Mutating a minibinder against a DUF306 domain-containing protein

The target is a DUF306 domain-containing protein from Nonlabens.

Target sequence: MKTFVSIFLVGFLLISLNSCDETRQVLNTGSRVELNGSYNVTQLNGTTVNNNQTINFNGLGKTVSGNAGCNTYNASFTIETYQLTIGDVALTRKSCPDMKAENDFLAALDKVTSYQKTDGTLNLLDANNNIVIKAAAAN

Starting binder sequence: SELRELAIIFTILQQLFLRAPESEKSRIYRKMRAIIEYFRNSSDPRYRRIASIMEMQLMIVLELDN

Predicted starting complex, target first:
């Protein structure tokens, strides 16, 4: 009985020792793929929100973008040793009657230093491991 | 290509999973799952077929870890 068996690939890797730098890059890439996707923001700083705010991680392109409430935003991001760093945020320049939701989202985004993702829920955490943004995977 | 690079990364993650201390296995497992989901959700049928193969490989890895 022949199925495509990949046991030889696992055995091959046991022989090919990876450097510490290569291992770190593999784990970092795995984390970026884990983040990859589109999300709808459901909480800011523990408060439930419904502001049509979105987060789109492009794990391979290393970018994050979406709707902040009024404006769209984009930034680069990096993963290093379990740390998520979001770079400088570029925004469109619209004015809306209520900017509070956008300002609250951008302030929360600025605090982000790590993530957790389980079962379609994305949590973005600050340096004290407080969840500052909770988002659900968008379908 | 992206397909080959992610397949190589998946294979290395399997090796790391088998060697990792128990405290790290769930993190590595989630990364392997994420790559499977990336391929599963592709519009390219080659990626979707590879996702099925990767899922079978992950089952074998979990049995070896037992």
């Amino acid at each position: 009985m022949k199925t495509f068996v990949s046991i030889f690939l696992v055995g091959f890797l046991l022989i090919s020792l990876n450097s510490c730098d290569e291992t770190r890059q593999v784990l970092n890439t795995g984390s970026r793929v884990e983040l990859n996707g589109s999300y709808n923001v459901t909480q800011l700083n523990g408060t439930t929100v419904n502001n049509n705010q979105t987060i789109n991680f492009n794990g391979l392109g290393k970018t994050v973008s979406g709707n902040a409430g009024c404006n769209t935003y984009n930034a680069s991001f990096t993963i290093e040793t379990y740390q998520l760093t979001i770079g400088d945020v570029a925004l469109t320049r619209k004015s809306c009657p209520d900017m509070k939701a956008e300002n609250d989202f951008l302030a929360a985004l600025d605090k982000v230093t790590s993530y957790q993702k389980t079962d379609g829920t994305l949590n973005l955490l600050d340096a004290n491991n407080n969840i500052v943004i909770k988002a659900a995977a968008a379908n | 290509s992206e397909l080959r690079e992610l397949a190589i990364i998946f294979t290395i993650l399997q090796q790391l999973f088998l060697r990792a201390p128990e405290s790290e296995k769930s993190r590595i497992y989630r990364k392997m799952r994420a790559i499977i989901e990336y391929f599963r959700n592709s519009s390219d049928p080659r990626y979707r077929r590879i996702a099925s193969i990767m899922e079978m490989q992950l089952m074998i890895v979990l049995e070896l870890d037992n």

All structures and effects on binding described here came from a structure prediction model, and none was measured in a lab.

1. The first round made the mutation K31L in helix 2 of the binder, and predicted affinity increased. The lysine had lain against target L27, G30 and S31 and hydrogen-bonded to S31. Leucine lost the S31 contact, kept L27 and G30, and picked up packing with target E34. A glycine in a helix leaves a shallow hollow, here with a leucine beside it, so a nonpolar side chain probably suited the spot better than a charged one, even at the cost of a hydrogen bond. This design became the baseline.

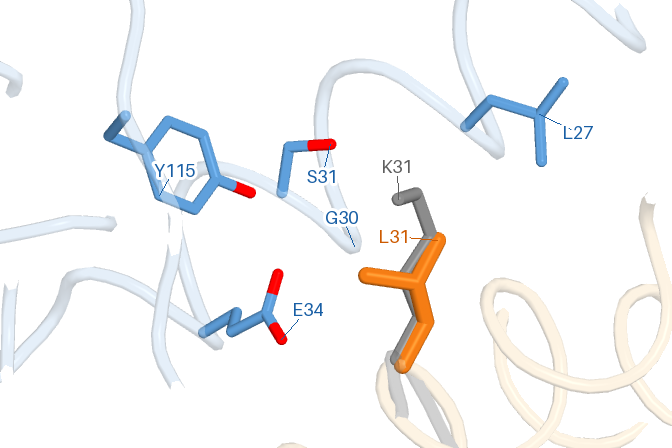
K31L near target L27, G30, S31 and E34, with the old side chain in gray, the new one in orange and target residues in blue. Only one of the repeated predictions is pictured each time, with dashes for its possible hydrogen bonds; the discussion ignores those that don't recur across predictions.

2. L13V and R27T went in together, and predicted affinity decreased sharply. In the baseline, binder L13 in helix 1 rested on target V26, while binder R27 in helix 2 packed against target Y82 and hydrogen-bonded to both Y82 and S31. The variant had no reliable bound pose, so its contacts could not be read. Both replacements were shorter and beta-branched, which could have cost reach and helix stability, but the round did not separate their effects. Neither was kept.

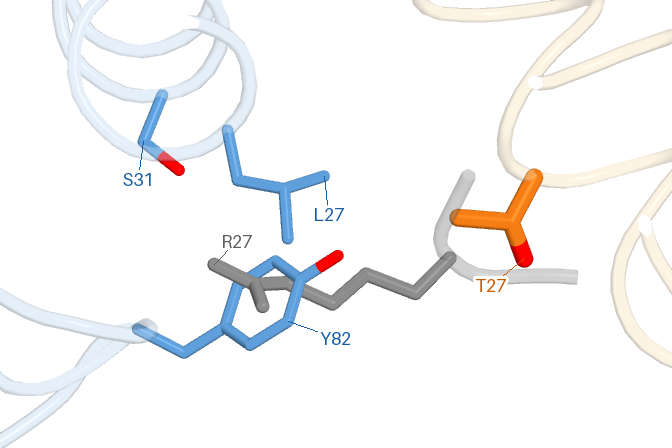
Binder mutation R27T alongside target L27, S31 and Y82.

3. With L13I alone, there was a large decrease in predicted affinity. Isoleucine still touched target V26, as leucine had, so the contacts did not explain the loss. The two residues have the same size and similar hydrophobicity, but isoleucine branches right next to the backbone. My inference is that this position needed the shape of leucine, and that being greasy was not enough. L13 stayed.

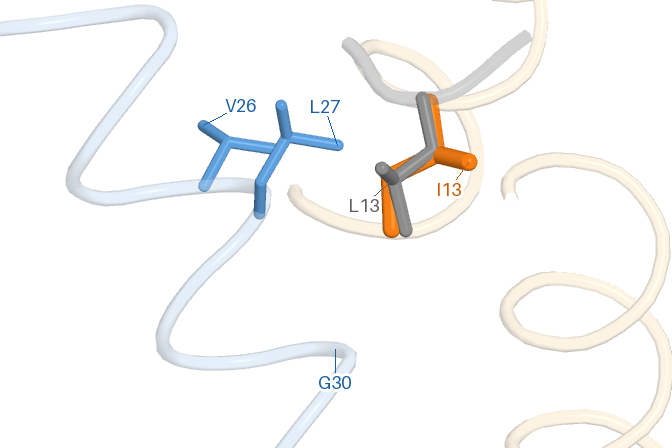
Binder mutation L13I with target V26, L27 and G30.

4. E37Q, in helix 2, left predicted affinity essentially unchanged. Neither the glutamate nor the glutamine made a lasting contact with the target. Removing a negative charge while keeping the side chain's size apparently mattered little at this position, and the baseline kept E37.

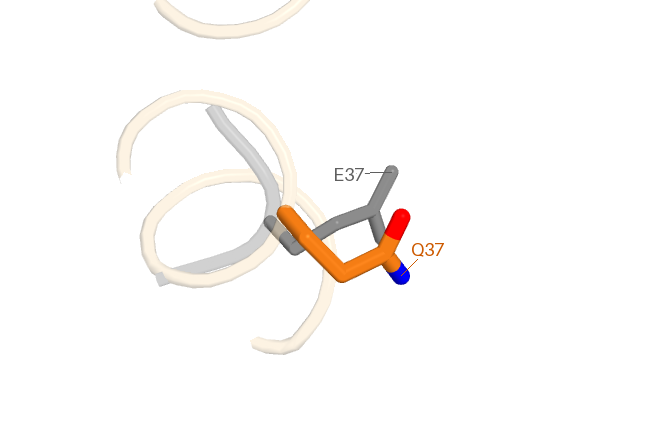
Binder mutation E37Q, with no target residue close enough to draw.

5. Next came I53V in helix 3, and predicted affinity stayed about level. The isoleucine had only grazed target F8, and the valine, one carbon smaller, had no consistent contact at all. That marginal touch was probably contributing little. The mutation was not carried forward.

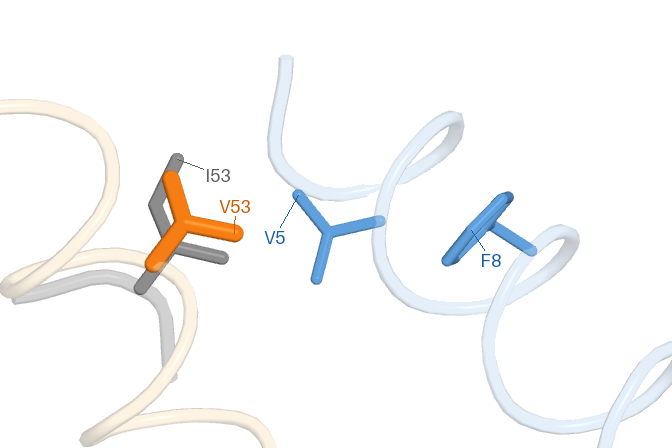
Binder mutation I53V near target V5 and F8.

6. The helix 1 mutation I9M produced a steep decrease in predicted affinity. Methionine packed against the same target residues as isoleucine, V26 and T29, but over in helix 2, binder I35 lost its contact with target V33. The longer side chain may have propped the binder slightly away from the target helix. A mutated residue can keep all its own partners while the fit suffers elsewhere. The baseline held.

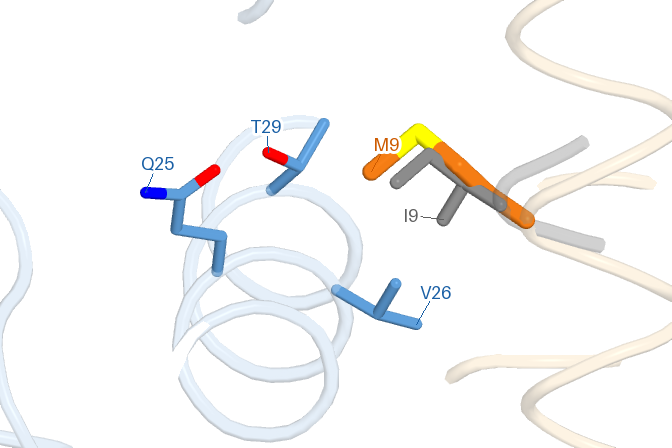
Binder mutation I9M with target Q25, V26 and T29.

7. This round combined L13K, Y38N and Q57R, and predicted affinity decreased heavily. Beforehand, binder L13 had sat on target V26, binder Y38 had covered target V33, N36 and L60, and binder Q57 in helix 3 had leaned on target F8. Afterwards the model could not place the binder with confidence. A charge against a valine and the loss of a broad aromatic ring were both plausible causes, and round 3 had already shown position 13 to be sensitive, but no single mutation could be blamed. All three were dropped.

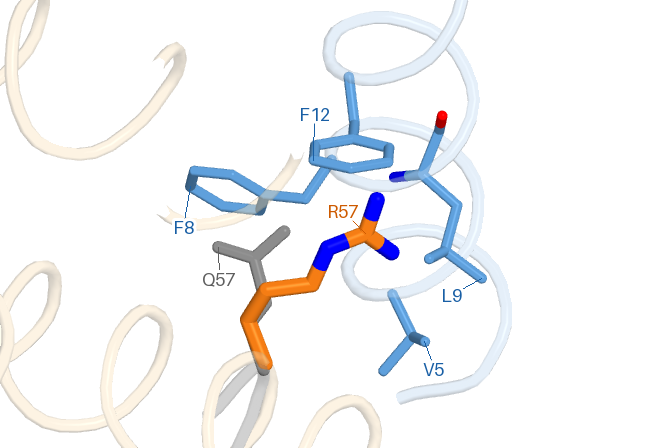
Binder mutation Q57R near target V5, F8, L9 and F12, with the variant laid onto the earlier design's pose.

8. Pairing L13V with I53L also gave a large decrease in predicted affinity. No dependable pose remained to compare with the baseline, where binder L13 met target V26 and binder I53 just brushed target F8. Since position 53 had tolerated valine, and every variant at position 13 had fared badly, L13V was the likelier cause. That remained an inference, because I53L was not tried alone. The baseline did not change.

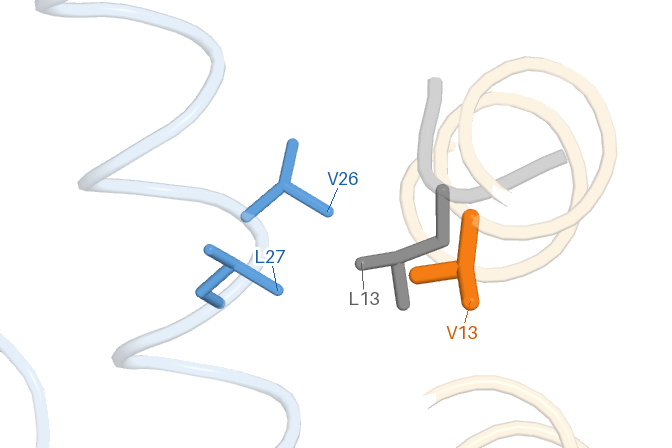
Binder mutation L13V beside target V26 and L27.

9. Three helix 1 mutations, I9Y, T11F and Q14M, together decreased predicted affinity by a wide margin. The binder adopted a different pose. In place of the isoleucine's contacts with target V26 and T29, Y9 packed against target G30 and V33 and hydrogen-bonded to E34 and the backbone of G30. Binder positions 11 and 14 had previously had no stable partners, whereas F11 now lay on target F12 and M14 lightly touched target L9. The tyrosine may have been too bulky for the original arrangement, or the added nonpolar surface may have favored another. Either way, the new contacts did not make a better design, and it was discarded.

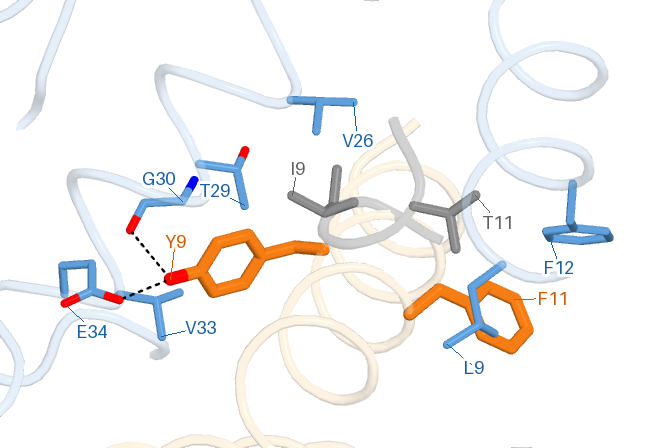
Binder mutations I9Y and T11F with target L9, F12, V26, T29, G30, V33 and E34.

10. Predicted affinity hardly moved with Q15I in helix 1. This binder position had no persistent target contact with either side chain. Extra hydrophobicity presumably offered little without a surface to bury it against, and Q15 was retained.

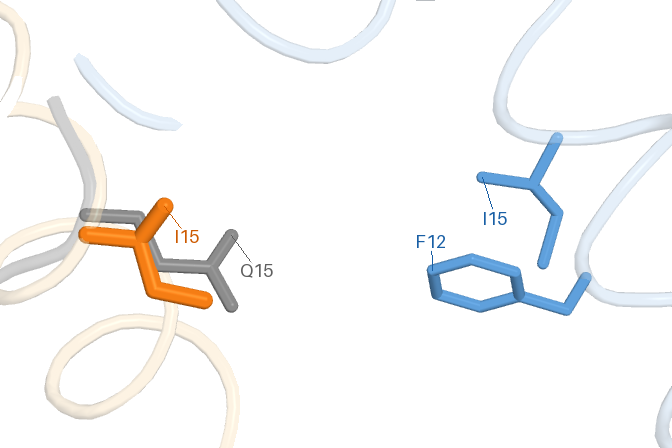
Binder mutation Q15I in the vicinity of target F12 and I15.

11. A34L and I35N, neighbors in helix 2, brought a major decrease in predicted affinity. Binder A34 had fitted against target V33 and E34, and binder I35 against V33. The variant yielded no trustworthy pose. Leucine may have crowded a gap sized for alanine, while asparagine put a polar amide where a hydrocarbon had met valine. Either could have been enough, and both were left behind.

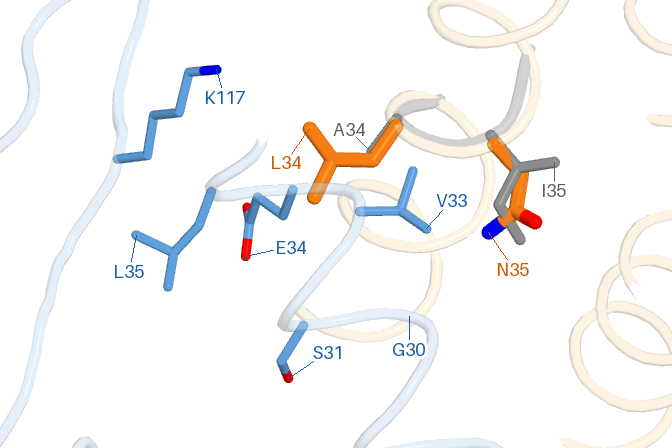
Binder mutations A34L and I35N near target G30, V33, E34 and K117, with the variant laid onto the earlier design's pose.

12. When L6M and L16A were introduced in helix 1, predicted affinity decreased greatly. The two leucines had held opposite ends of that helix's contact strip, L6 against target L60 and L16 against target T23. The bound arrangement became uncertain after the change. Alanine removed most of one side chain and methionine made the other more flexible, which may have loosened the packing, though their shares were unknown. Both leucines stayed.

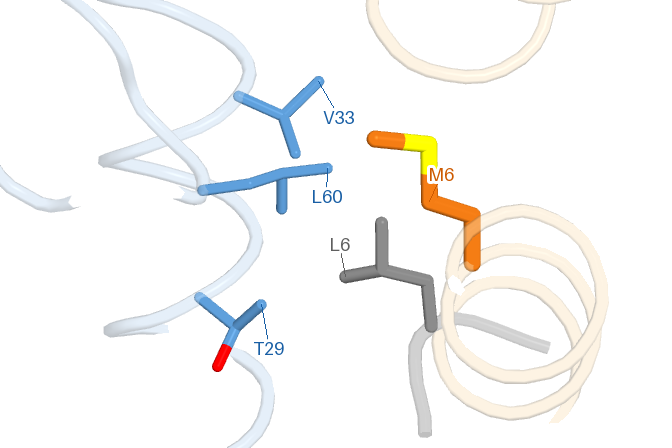
Binder mutation L6M with target T29, V33 and L60.

13. I9V, I12K and E37Q were tried as a set, and predicted affinity increased. Binder I12 had packed against target L17 and V26. K12 gave up L17 but kept V26 and formed a salt bridge with target E22. Lysine suits such a spot, since its hydrocarbon stem can lie on a valine while its charged tip reaches an acid. The smaller V9 kept target T29 and let go of V26, and Q37 again had no lasting partner. The salt bridge was an attractive explanation, given that E37Q had been neutral alone, but I12K was never separated from I9V. All three entered the new baseline.

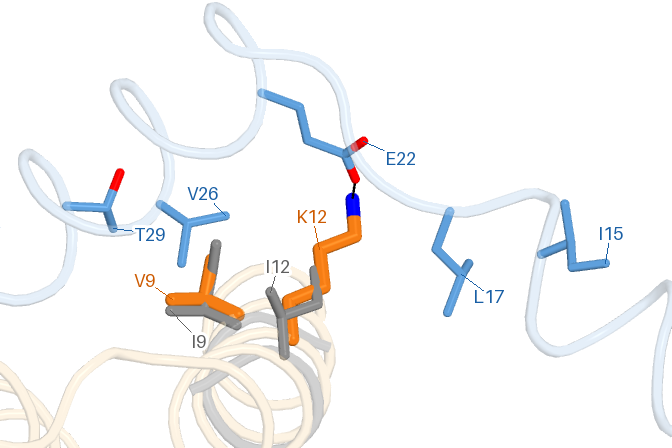
Binder mutations I12K and I9V with target L17, E22, V26 and T29.

14. R4M, near the start of helix 1, made no appreciable difference to predicted affinity. Neither arginine nor methionine engaged the target steadily, so trading a charge for a nonpolar group there probably left the interface as it was. The baseline kept R4.

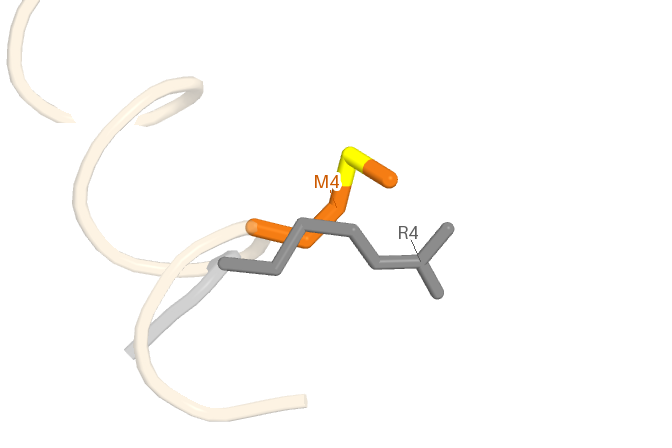
Binder mutation R4M, with no target residue near enough to be shown.

15. A7T and R19A, both in helix 1, gave an increase in predicted affinity. Binder position 7 had no regular target contact before or after, and R19 had only skimmed target L17, a touch that alanine lost. The contacts therefore did not account for the gain. Removing a long, charged side chain from beside a nonpolar target residue might have helped, as might a subtle effect on the binder's own fold, but neither mutation was tested alone. The pair was carried into the baseline.

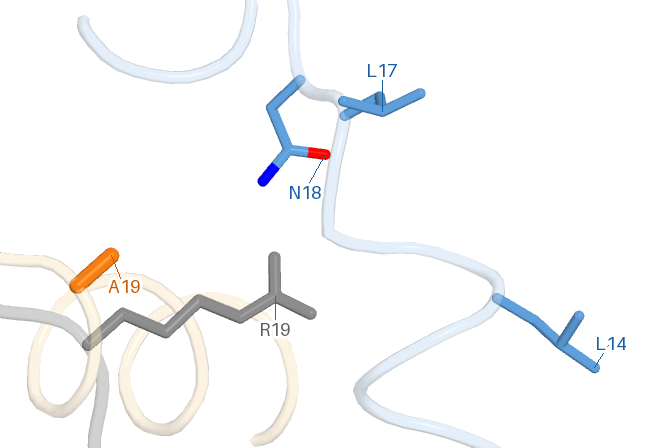
Binder mutation R19A near target L14, L17 and N18.

16. L31S was combined with A34R in helix 2, and the decrease in predicted affinity was large. Binder L31 had covered target L27, G30 and E34, with binder A34 tucked against target V33 and E34. The model found no convincing pose for the variant. Serine gave up the nonpolar packing that seemed to help in round 1, and arginine, although it could in principle pair with target E34, may have been too big for the alanine's place. The two effects could not be separated, and the baseline stood.

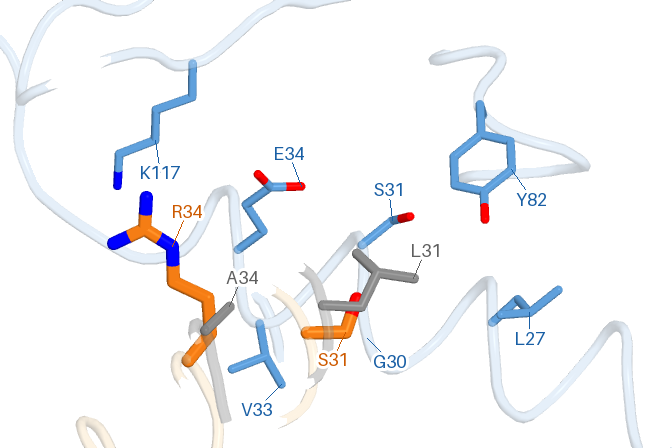
Binder mutations A34R and L31S with target L27, G30, S31, V33 and E34.

The best design overall was the one from round 15, carrying A7T, I9V, I12K, R19A, K31L and E37Q. Its predicted affinity was far higher than that of the starting binder, and its interface was modelled with confidence.

Final binder sequence: SELRELTIVFTKLQQLFLAAPESEKSRIYRLMRAIIQYFRNSSDPRYRRIASIMEMQLMIVLELDN

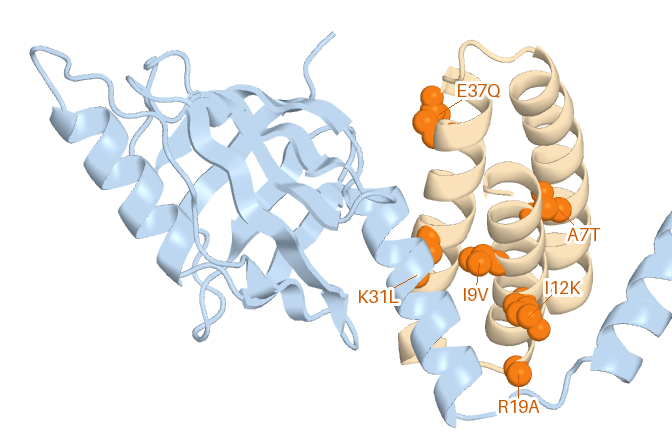
The whole final complex, with the target in pale blue, the binder in pale orange and the side chains that differ from the start as orange spheres.

For this target, the predictions favor a closely fitted, mostly nonpolar face on binder helices 1 and 2, laid along the target's helical surface from E22 to E34. On helix 1, that means leucine at 13 against target V26, a compact residue such as valine or isoleucine at 9 against T29, and a lysine at 12 that can lie on V26 and reach E22. The best design also kept L16 against target T23, V26 and L27, and E2 and L6 against target L60.

On helix 2, the predictions favor leucine at 31 over target L27, G30 and E34, the one gain traced to a single mutation. They also support keeping a small residue at 34, nonpolar I35 and aromatic Y38 around target V33, and R27 against target Y82, although those positions were only changed in combinations.

The main things to avoid are replacing L13, even with its isomer, and putting a longer or bulkier side chain at 9. Enlarging A34, shrinking L16 and putting small polar residues at 31, 35 or 38 also look risky. The single mutations at binder positions 4, 15, 37 and 53, where there was little or no target contact, left predicted affinity about where it was.